# Fitting an antibody to a charged surface of ATP synthase subunit F

How does an antibody hold on to a surface that water already suits so well? That was the problem posed by this site on the archaeal A-type ATP synthase subunit F, where helices, a strand and loops mixed charged side chains with exposed backbone and small nonpolar patches. Any polar group the binder covered needed a replacement for its lost water.

The target sequence was: MELAVIGKSEFVTGFRLAGISKVYETPDIPATESAVRSVLEDKSVGILVMHNDDIGNLPEVLRKNLNESVQPTVVALGGSGSGSTSLREKIKQAVGVDLWK

The starting antibody Fv was: VH: QVQLVQSGAEVKKPGASVKVSCKASGYTFTSGSIHWVRQAPGQGLEWMGYINTYNGSASYHQNFKDRVTMTRDTSISTAYMELSRLRSDDTAVYYCARPDPERLYSYEFAIWGQGTTVTVSS VL: DIVMSQSPSSLSASVGDRVTITCKSSQSLYDSNNKKNELAWYQQKPGKSPKLLIYWASSRESGVPDRFSGSGSGTDFTLTISSLQPEDFATYYCQQSLKGYTFGQGTKLEIK

The two are predicted to dock like this:
């Protein structure tokens, strides 16, 4: 089971530097849809990380599917109310394990 | 309509390499993966591996990992499979294939290219 | 690796016959995440690409005649052609997609 991340350059760069291999850099909404469909086709992905804004911009069918998804488990990050916690710590808090160890 | 169109037949000598192309149309090329399957004359189907066309990462069956390279060019919606150090038992029809691009959680090969015959003979 | 065994290896039949082909896997193909059996059936005619007939063990692909049906679960699967037509003479393959991708060895269906 692997982690995938979908997002804009500034969002995904930290994951890439942390050694996550399944990085989907998406500059716009059509690219985000393509990336989501590609991830849902990939059985090896157990965790999908996305920014809340990117999820919110998806068509309703995909948003509903991601909200109900068990595999991959979708971890949504970002938005108001988040502290100054490192991205690594935010992932650890969300999934209960440190994926960079 | 969703299509995969492959390059033409190839005749090669042992020790050479072959690179087969697979051009996609009718769907967003980066929305999934392209798989490669071969079939030796009179034999069954053998899965070789796939490439994620979004990010270019590939996964190969153990039998081919030392000799196969899968790549893609998103600007022309084309995937490639290159097999090196060819032997006579690499003579086969090589297919590209993919799941239905509109069916979620689909892993079965709904779309197939027409096949590319590769003949390896001295 | 999951081994896929088809039976029979070849079969002669007449137009109008009911034909049954079986496929057995070395381990269960049930995917608890999808709640589906990851088993597909393909038809291949000489010189042509394989054509998907059945996915998820029993779901018919669009455009496939309803005389083709799939059944089974776990390790035992069956493809049935209820009334054989002249265009159905071909080789049939099962395939698992639970762990990697493995095809059965094929069943050649010939005209009697």
């Amino acid at each position: 089971m692997e982690l995938a991340v979908i997002g804009k350059s500034e969002f995904v760069t930290g994951f890439r530097l942390a050694g996550i291999s399944k990085v989907y850099e998406t500059p716009d909404i059509p690219a985000t849809e393509s990336a989501v469909r590609s991830v849902l086709e990939d059985k090896s992905v157990g965790i999908l990380v996305m920014h809340n804004d990117d999820i919110g911009n998806l068509p309703e069918v995909l948003r509903k599917n991601l909200n109900e998804s068990v595999q991959p488990t979708v971890v949504a990050l970002g938005g108001s109310g988040s502290g100054s916690t490192s991205l690594r710590e935010k992932i650890k808090q969300a999934v209960g394990v440190d994926l960079w160890k | 309509q969703v299509q995969l169109v492959q390059s033409g037949a190839e005749v090669k000598k042992p020790g050479a390499s072959v690179k087969v192309s697979c051009k996609a149309s009718g769907y967003t090329f980066t929305s999934g993966s392209i798989h490669w399957v071969r079939q030796a004359p009179g034999q069954g189907l053998e899965w070789m591996g796939y490439i994620n066309t979004y990010n270019g990462s590939a996964s190969y069956h153990q039998n081919f990992k030392d000799r196969v390279t899968m790549t893609r060019d998103t600007s022309i919606s084309t995937a490639y499979m290159e097999l090196s150090r060819l032997r006579s038992d690499d003579t086969a029809v090589y297919y590209c294939a993919r799941p239905d691009p509109e069916r979620l959680y689909s892993y079965e090969f709904a779309i197939w290219g027409q096949g590319t015959t590769v003949t390896v003979s001295s | 690796d999951i081994v896929m065994s088809q039976s029979p290896s070849s079969l002669s039949a007449s137009v109008g016959d009911r034909v049954t082909i079986t496929c057995k896997s070395s381990q269960s193909l049930y995917d608890s995440n999808n709640k589906k059996n990851e088993l597909a059936w393909y038809q291949q005619k000489p010189g042509k690409s394989p054509k998907l007939l059945i996915y998820w063990a029993s779901s018919r692909e669009s455009g496939v005649p309803d005389r083709f049906s799939g059944s089974g679960s776990g390790t035992d699967f069956t493809l049935t052609i209820s009334s054989l037509q002249p265009e159905d003479f071909a080789t049939y393959y099962c395939q698992q997609s639970l762990k990697g991708y493995t095809f059965g060895q094929g069943t050649k269906l010939e005209i009697k």

HC and LC mark the binder's heavy and light chain residues, unmarked residues are the target's, and numbering is sequential along each chain. Every structure was predicted, and every binding outcome was computed from those models rather than measured.

## The rim and the CDR-H3 contact

We begin with HC Ser57 to Gln and LC Asn34 to Arg, at positions that had no consistent contact with the target. The predicted outcome was a large gain in binding over the start. HC Gln57 hydrogen-bonded to the backbone of Ser21, and LC Arg34 to that of Gln71. Longer side chains probably bridged gaps the short ones could not, though neither mutation was tested alone. Both were carried forward.

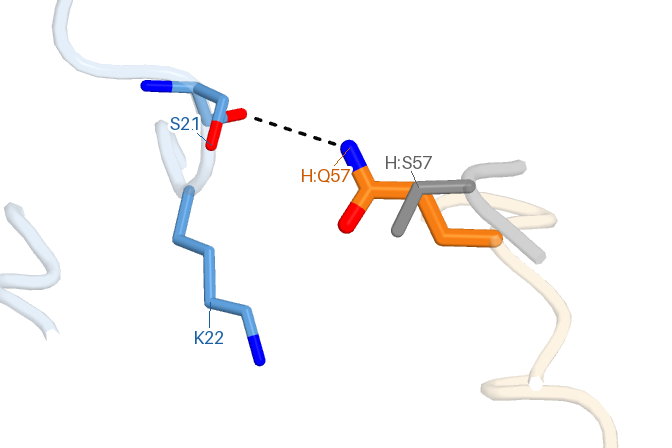
HC Ser57 to Gln beside Ser21 and Lys22, with the old side chain gray, the new one orange and target residues blue. These views use one predicted model apiece and draw its polar contacts as dashes; some don't hold up in repeat predictions, and the text doesn't count them.

HC Tyr107, which lay against Glu41 and Lys43, was then changed to Glu. Modelled affinity fell sharply against the best design so far. HC Glu107 still touched Lys43 but no longer Glu41. Trading a broad ring for a negative charge near another carboxylate was the likely cost, and the tyrosine stayed.

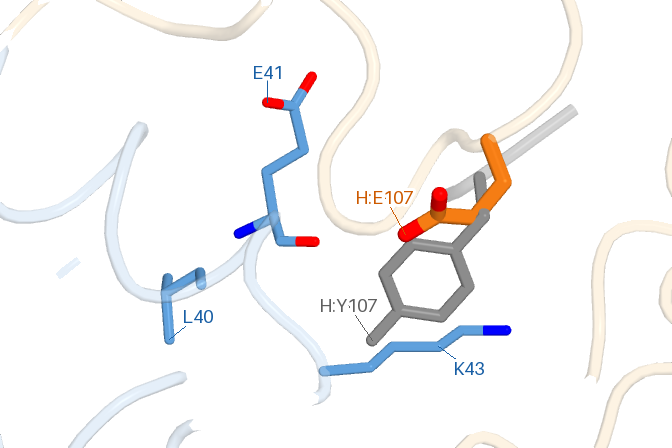
HC Tyr107 to Glu, with Leu40, Glu41 and Lys43.

## CDR-H1 along the helix

The next mutant combined HC Ser31 to Asn with HC Gly32 to Pro. The serine had rested on Ser34 and Arg37, while the glycine grazed Ser38 and Glu41. The computed effect on binding was strongly negative, and the pair was dropped. The binder could not be placed reliably, so distortion of the loop by proline was only a guess.

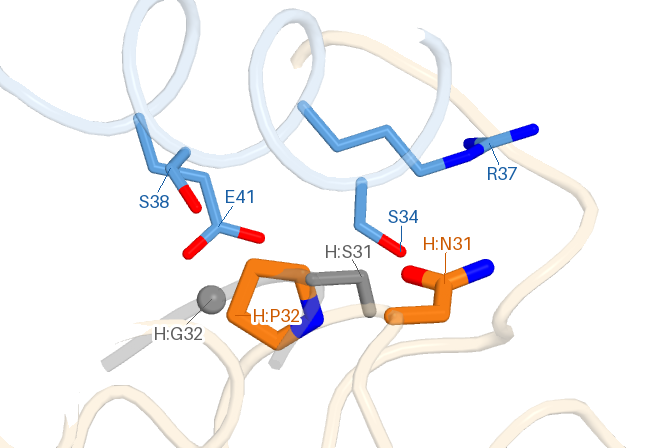
HC Ser31 to Asn and HC Gly32 to Pro, with Ser34, Arg37, Ser38 and Glu41.

What about HC Gly32 to Tyr alone, at that same glancing contact? The predicted verdict was a badly impaired binder, again without a trustworthy pose. Perhaps this loop could not accommodate so large a ring beside the helix. Glycine remained.

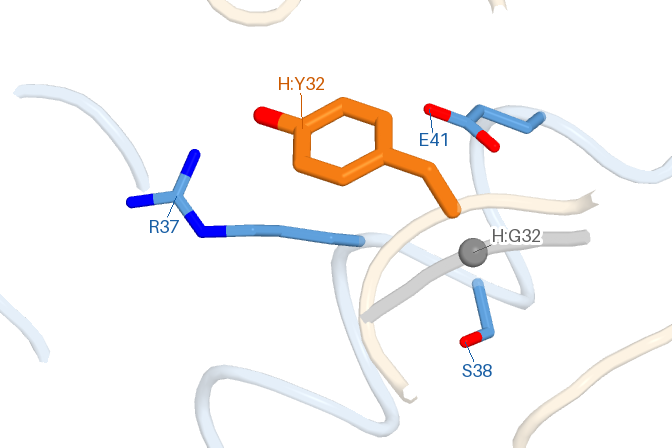
HC Gly32 to Tyr, with Arg37, Ser38 and Glu41.

## Across the heavy chain loops and CDR-L3

HC Ser33 to Leu came with HC Tyr105 to Arg. The serine's backbone had hydrogen-bonded to Glu41, while the tyrosine leaned on Leu40 and bonded to Ser69. Relative to the best design so far, the pair was predicted to benefit binding, and both were kept. HC Leu33 preserved the backbone bond and added packing against Glu41. HC Arg105 retained the tyrosine's partners and added hydrogen bonds to Asn65 and the Gln71 backbone, while the backbones of HC Thr30 and HC Gly32 engaged Ser38. A closer fit along the helix may have helped, but the credit could not be divided.

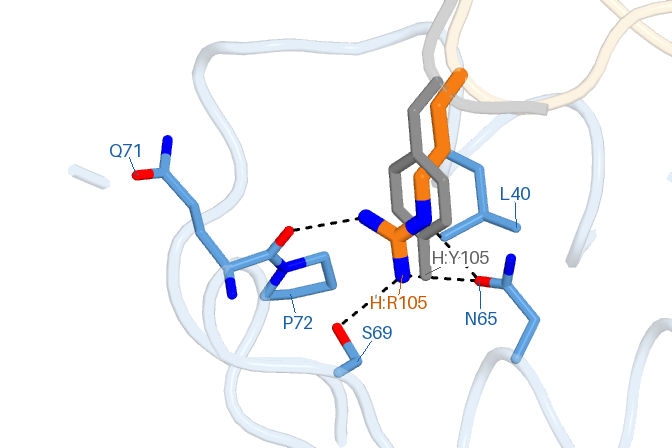
HC Tyr105 to Arg, with Leu40, Asn65, Ser69, Gln71 and Pro72.

Next were HC Asn55 to Phe and HC Glu108 to Gly. The asparagine had only brushed Val23 and Tyr24, and the glutamate had no lasting contact. The outcome was a predicted loss of binding, so neither was retained. HC Phe55 covered Lys22, Val23 and Tyr24, while HC Gly108 stayed off the target and CDR-H1 rearranged its helix contacts. The ring may have gained local packing at the expense of fit elsewhere.

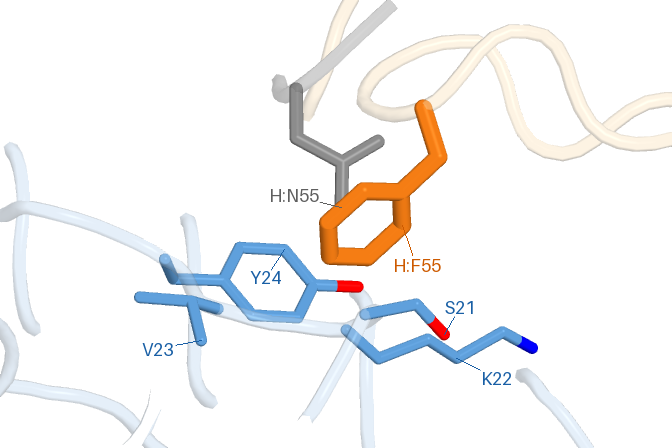
HC Asn55 to Phe, with Ser21, Lys22, Val23 and Tyr24.

Another mutant carried HC Thr28 to Gln, at a faint contact with Ser34, and LC Tyr101 to Glu, where the ring pressed on Lys43. Its computed affinity held about steady. HC Gln28 remained peripheral, and LC Glu101 formed a salt bridge with Lys43, which plausibly just repaid the lost packing. Neither was adopted.

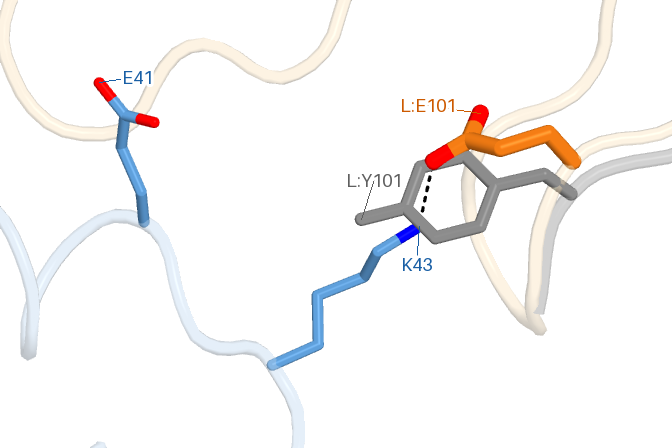
LC Tyr101 to Glu, with Glu41 and Lys43.

HC Leu104 to Val and HC Arg105 to Gly shortened neighbouring side chains. The leucine had packed against Arg37, Leu62 and Asn65, and the arginine had reached Leu40, Asn65, Ser69 and Gln71. The modelled effect on binding was roughly neutral. HC Val104 still met Leu62 and Asn65, but HC Gly105 only skimmed Leu40 and Glu41. The arginine's hydrogen bonds may have been worth little in competition with water, or new contacts by HC Ser31 and LC Asn33 compensated. The longer residues stayed.

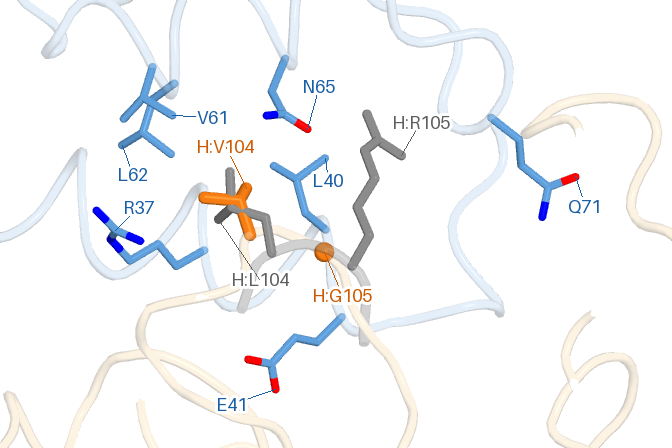
HC Leu104 to Val and HC Arg105 to Gly, with Arg37, Leu40, Leu62, Asn65 and Gln71.

HC Ser31 to Met and HC Gly32 to Asp altered the serine lying on Ser34 and Arg37 and the glycine whose backbone now bonded to Ser38. The computed verdict was a severely impaired binder, and both were discarded. No dependable pose emerged to explain it, although an aspartate near Glu41 could have been repelled.

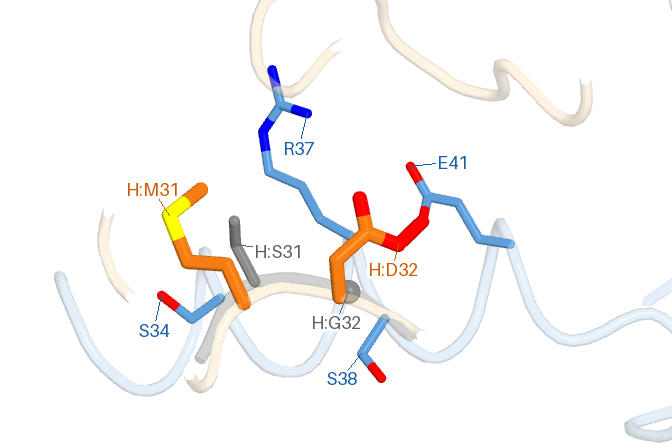
HC Ser31 to Met and HC Gly32 to Asp, with Ser34, Arg37, Ser38 and Glu41.

## The strand and the charged centre

HC Asn55 to Phe was also tried alone, replacing the light touch on Val23 and Tyr24. It was predicted to be detrimental to binding and was set aside. The ring again spread over Lys22, Val23 and Tyr24, while HC Ser31 left Arg37 and the backbones of HC Thr30 and HC Gly32 released Ser38. Phenylalanine thus sufficed for a loss, possibly because its bulk shifted how the binder sat.

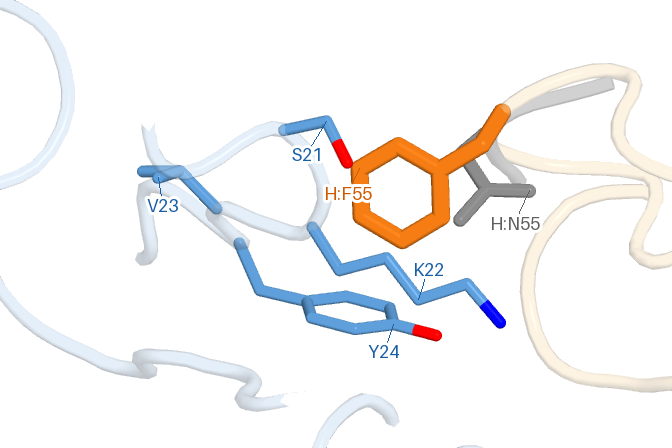
HC Asn55 to Phe near Ser21, Lys22, Val23 and Tyr24, with the old binder laid onto the new pose.

HC Tyr107 to Phe removed just the hydroxyl from the ring lying on Glu41 and Lys43. The outcome was no real change in predicted binding, so tyrosine was retained. HC Phe107 preserved the packing. Taken with the glutamate mutant, this suggested that the ring mattered and its hydroxyl was dispensable.

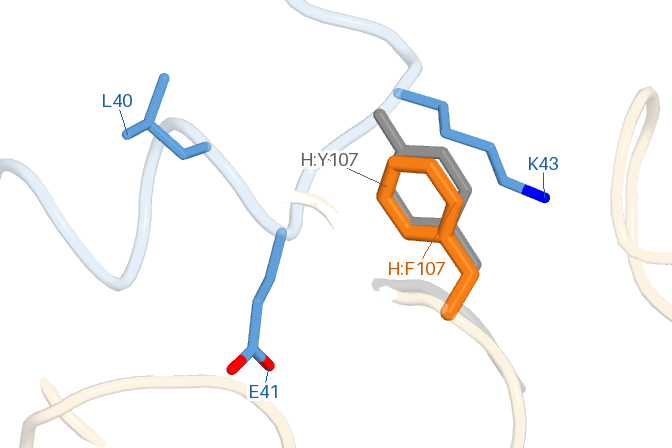
HC Tyr107 to Phe, with Leu40, Glu41 and Lys43.

Through HC Asn55 to Ile, the binder was modified again at its slight contact with Val23 and Tyr24, and its predicted affinity rose. HC Ile55 settled against Lys22 and Tyr24. Ser38 exchanged its bonds to HC Thr30 and HC Gly32 for bonds to HC Asn52 and the HC Ser31 backbone. A compact, branched hydrophobe apparently suited the lysine's carbon chain and the tyrosine's ring better than phenylalanine had. This became the best design so far.

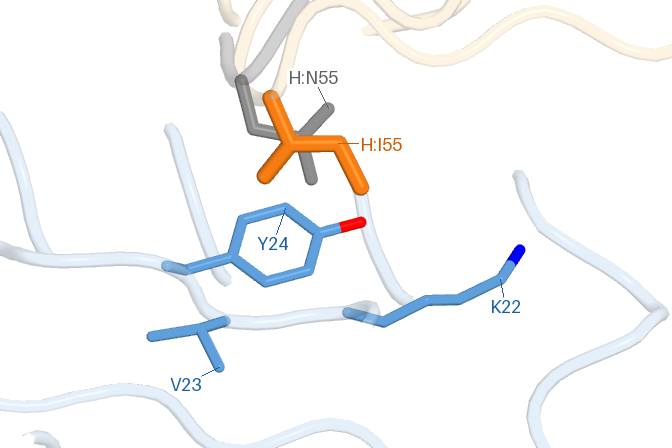
HC Asn55 to Ile, with Lys22, Val23 and Tyr24.

HC Leu33 to Val and HC Pro99 to Arg changed residues that both packed against Glu41, the leucine also bonding to it through its backbone. The expected effect on binding was strongly negative, and neither was kept. HC Val33 maintained those contacts and HC Arg99 even added a salt bridge to Glu41, but HC Arg105 lost Leu40 and Ser69. With HC Arg98 already paired to Glu41, another charge may have offered little while disturbing CDR-H3, though valine could have shared the blame.

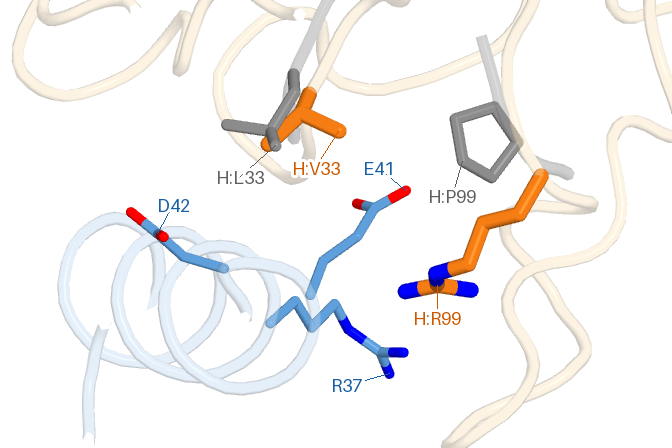
HC Leu33 to Val and HC Pro99 to Arg, with Arg37, Glu41 and Asp42.

HC Tyr54 to Trp was paired with HC Ile55 to Met. The tyrosine had contacted Tyr24, Ser34 and Ala35 and hydrogen-bonded to the Glu25 backbone, while the isoleucine sat on Lys22 and Tyr24. The modelled verdict was an impaired binder, which went no further. HC Trp54 additionally reached Thr26 and Ala31, and HC Met55 reached Val23, but the Glu25 bond vanished, as did that between HC Asn52 and Ser38. Wider coverage seemingly failed to make up for the lost polar fit.

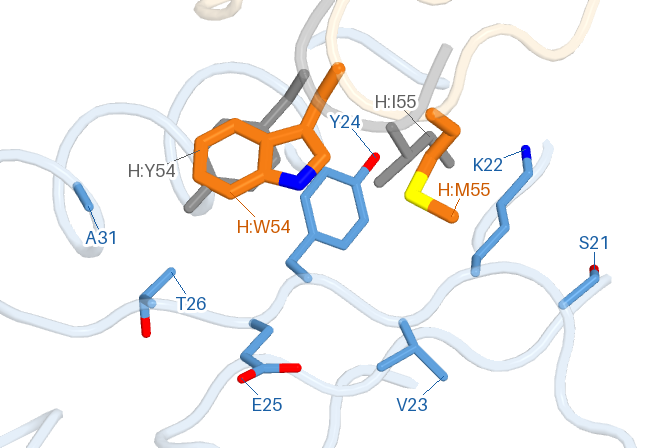
HC Tyr54 to Trp and HC Ile55 to Met, with Ser21 through Thr26 and Ala31.

Then came HC Leu33 to Asp, at the Glu41 contact, and HC Ile55 to Gly, over Lys22 and Tyr24. Against the best design so far, this was predicted to be highly detrimental to binding, and it was rejected. There was no reliable complex to inspect. Repulsion from Glu41 and lost packing on the strand were both reasonable suspects.

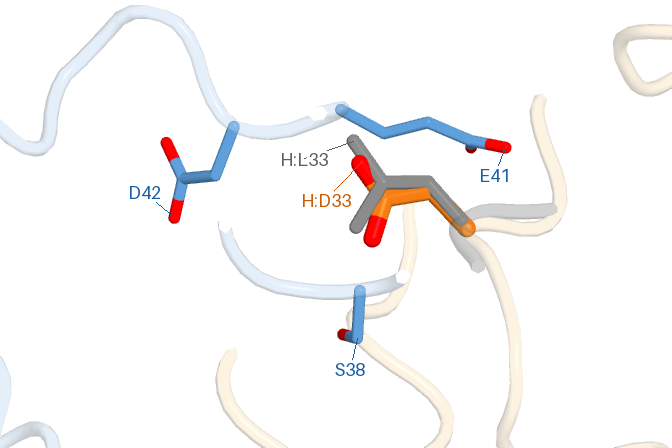
HC Leu33 to Asp near Ser38, Glu41 and Asp42, with the mutant laid onto the earlier design's pose.

## Polar contacts around the helix end

HC Pro99 to Asn and LC Leu98 to Arg replaced a proline resting on Glu41 and a leucine that scarcely met Lys43. The computed outcome was essentially unchanged binding, and neither was taken up. HC Asn99 hydrogen-bonded to Glu41, LC Arg98 remained marginal, and the LC Gly100 backbone lost its bond to Lys43. Proline therefore seemed replaceable by a small polar residue.

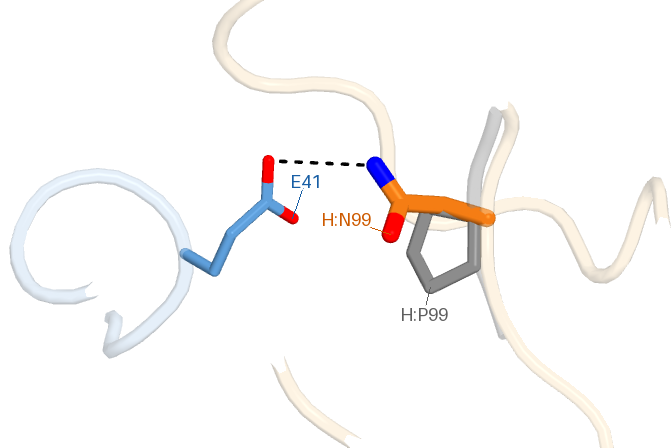
HC Pro99 to Asn, with Glu41.

HC Asn52 to Thr modified a residue that hydrogen-bonded to Tyr24 and Ser38. Expected affinity stayed about level, and asparagine remained. HC Thr52 only grazed Tyr24 and Asp42, but HC Thr30 and HC Gly32 regained their backbone bonds to Ser38, and HC Leu33 reached Asp42. These shifts may have offset the loss.

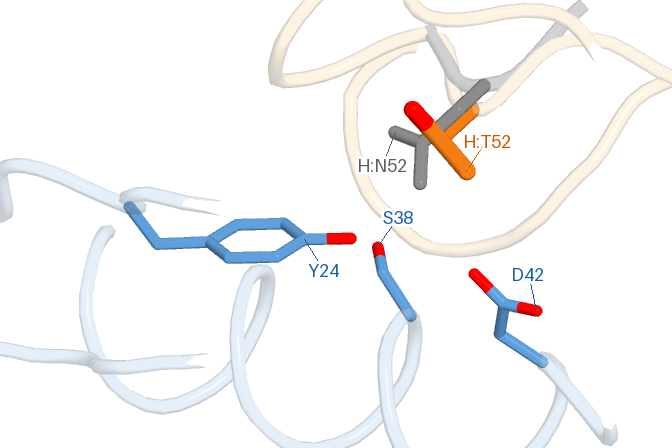
HC Asn52 to Thr, with Tyr24, Ser38 and Asp42.

HC Gly32 to His accompanied HC Arg105 to His. The glycine had lightly touched Ser38 and Glu41, while the arginine spanned Leu40, Asn65, Ser69 and Gln71. The predicted effect on binding was about neutral, and the pair was not carried forward. HC His32 packed against Glu41 and hydrogen-bonded to it, perhaps substituting for the HC Arg98 salt bridge, which disappeared. HC His105 kept all the arginine's partners except Ser69. So HC position 32 could accept a side chain, at least in this background.

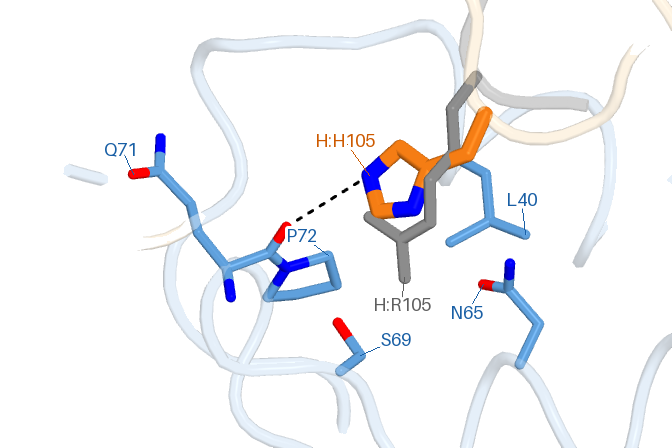
HC Arg105 to His, with Leu40, Asn65, Ser69, Gln71 and Pro72.

## The whole interface

The best design overall carried HC Ser33 to Leu, HC Asn55 to Ile, HC Ser57 to Gln, HC Tyr105 to Arg and LC Asn34 to Arg. It had a confidently modelled interface and ranked far above the start in predicted binding.

Its sequence was: VH: QVQLVQSGAEVKKPGASVKVSCKASGYTFTSGLIHWVRQAPGQGLEWMGYINTYIGQASYHQNFKDRVTMTRDTSISTAYMELSRLRSDDTAVYYCARPDPERLRSYEFAIWGQGTTVTVSS VL: DIVMSQSPSSLSASVGDRVTITCKSSQSLYDSNRKKNELAWYQQKPGKSPKLLIYWASSRESGVPDRFSGSGSGTDFTLTISSLQPEDFATYYCQQSLKGYTFGQGTKLEIK

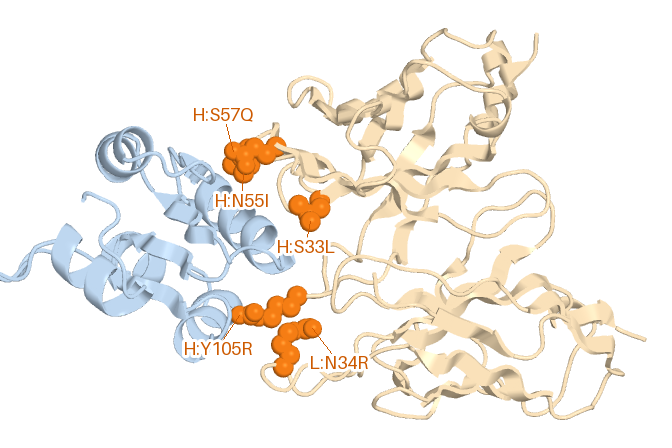
The final complex, with the target pale blue, the binder pale orange and side chains that differ from the start as orange spheres.

So what did this target want? At the centre, the predictions favored packing around Glu41 and Lys43, with an aromatic ring at HC 107, leucine at HC 33 and a polar partner for Glu41 such as HC Arg98. On the strand, they favored a compact hydrophobe at HC 55, the only gain traced to a single mutation, beside the hydrogen-bonding HC Tyr54. At the rim, they favored the combination of long polar side chains at HC 57 and LC 34, reaching exposed backbone. HC 52, HC 104, HC 105 and LC 101 appeared more forgiving.

The predictions argued against glutamate at HC 107, phenylalanine at HC 55 and tyrosine at HC 32, where glycine was the safe choice and histidine the only tolerated replacement tried. Paired mutations also cast suspicion on acids at HC 32 and HC 33, proline at HC 32, arginine at HC 99 and tryptophan at HC 54. Extra contacts alone did not ensure better predicted binding, which seemed to depend on side chains fitting without unsettling the neighbouring loops.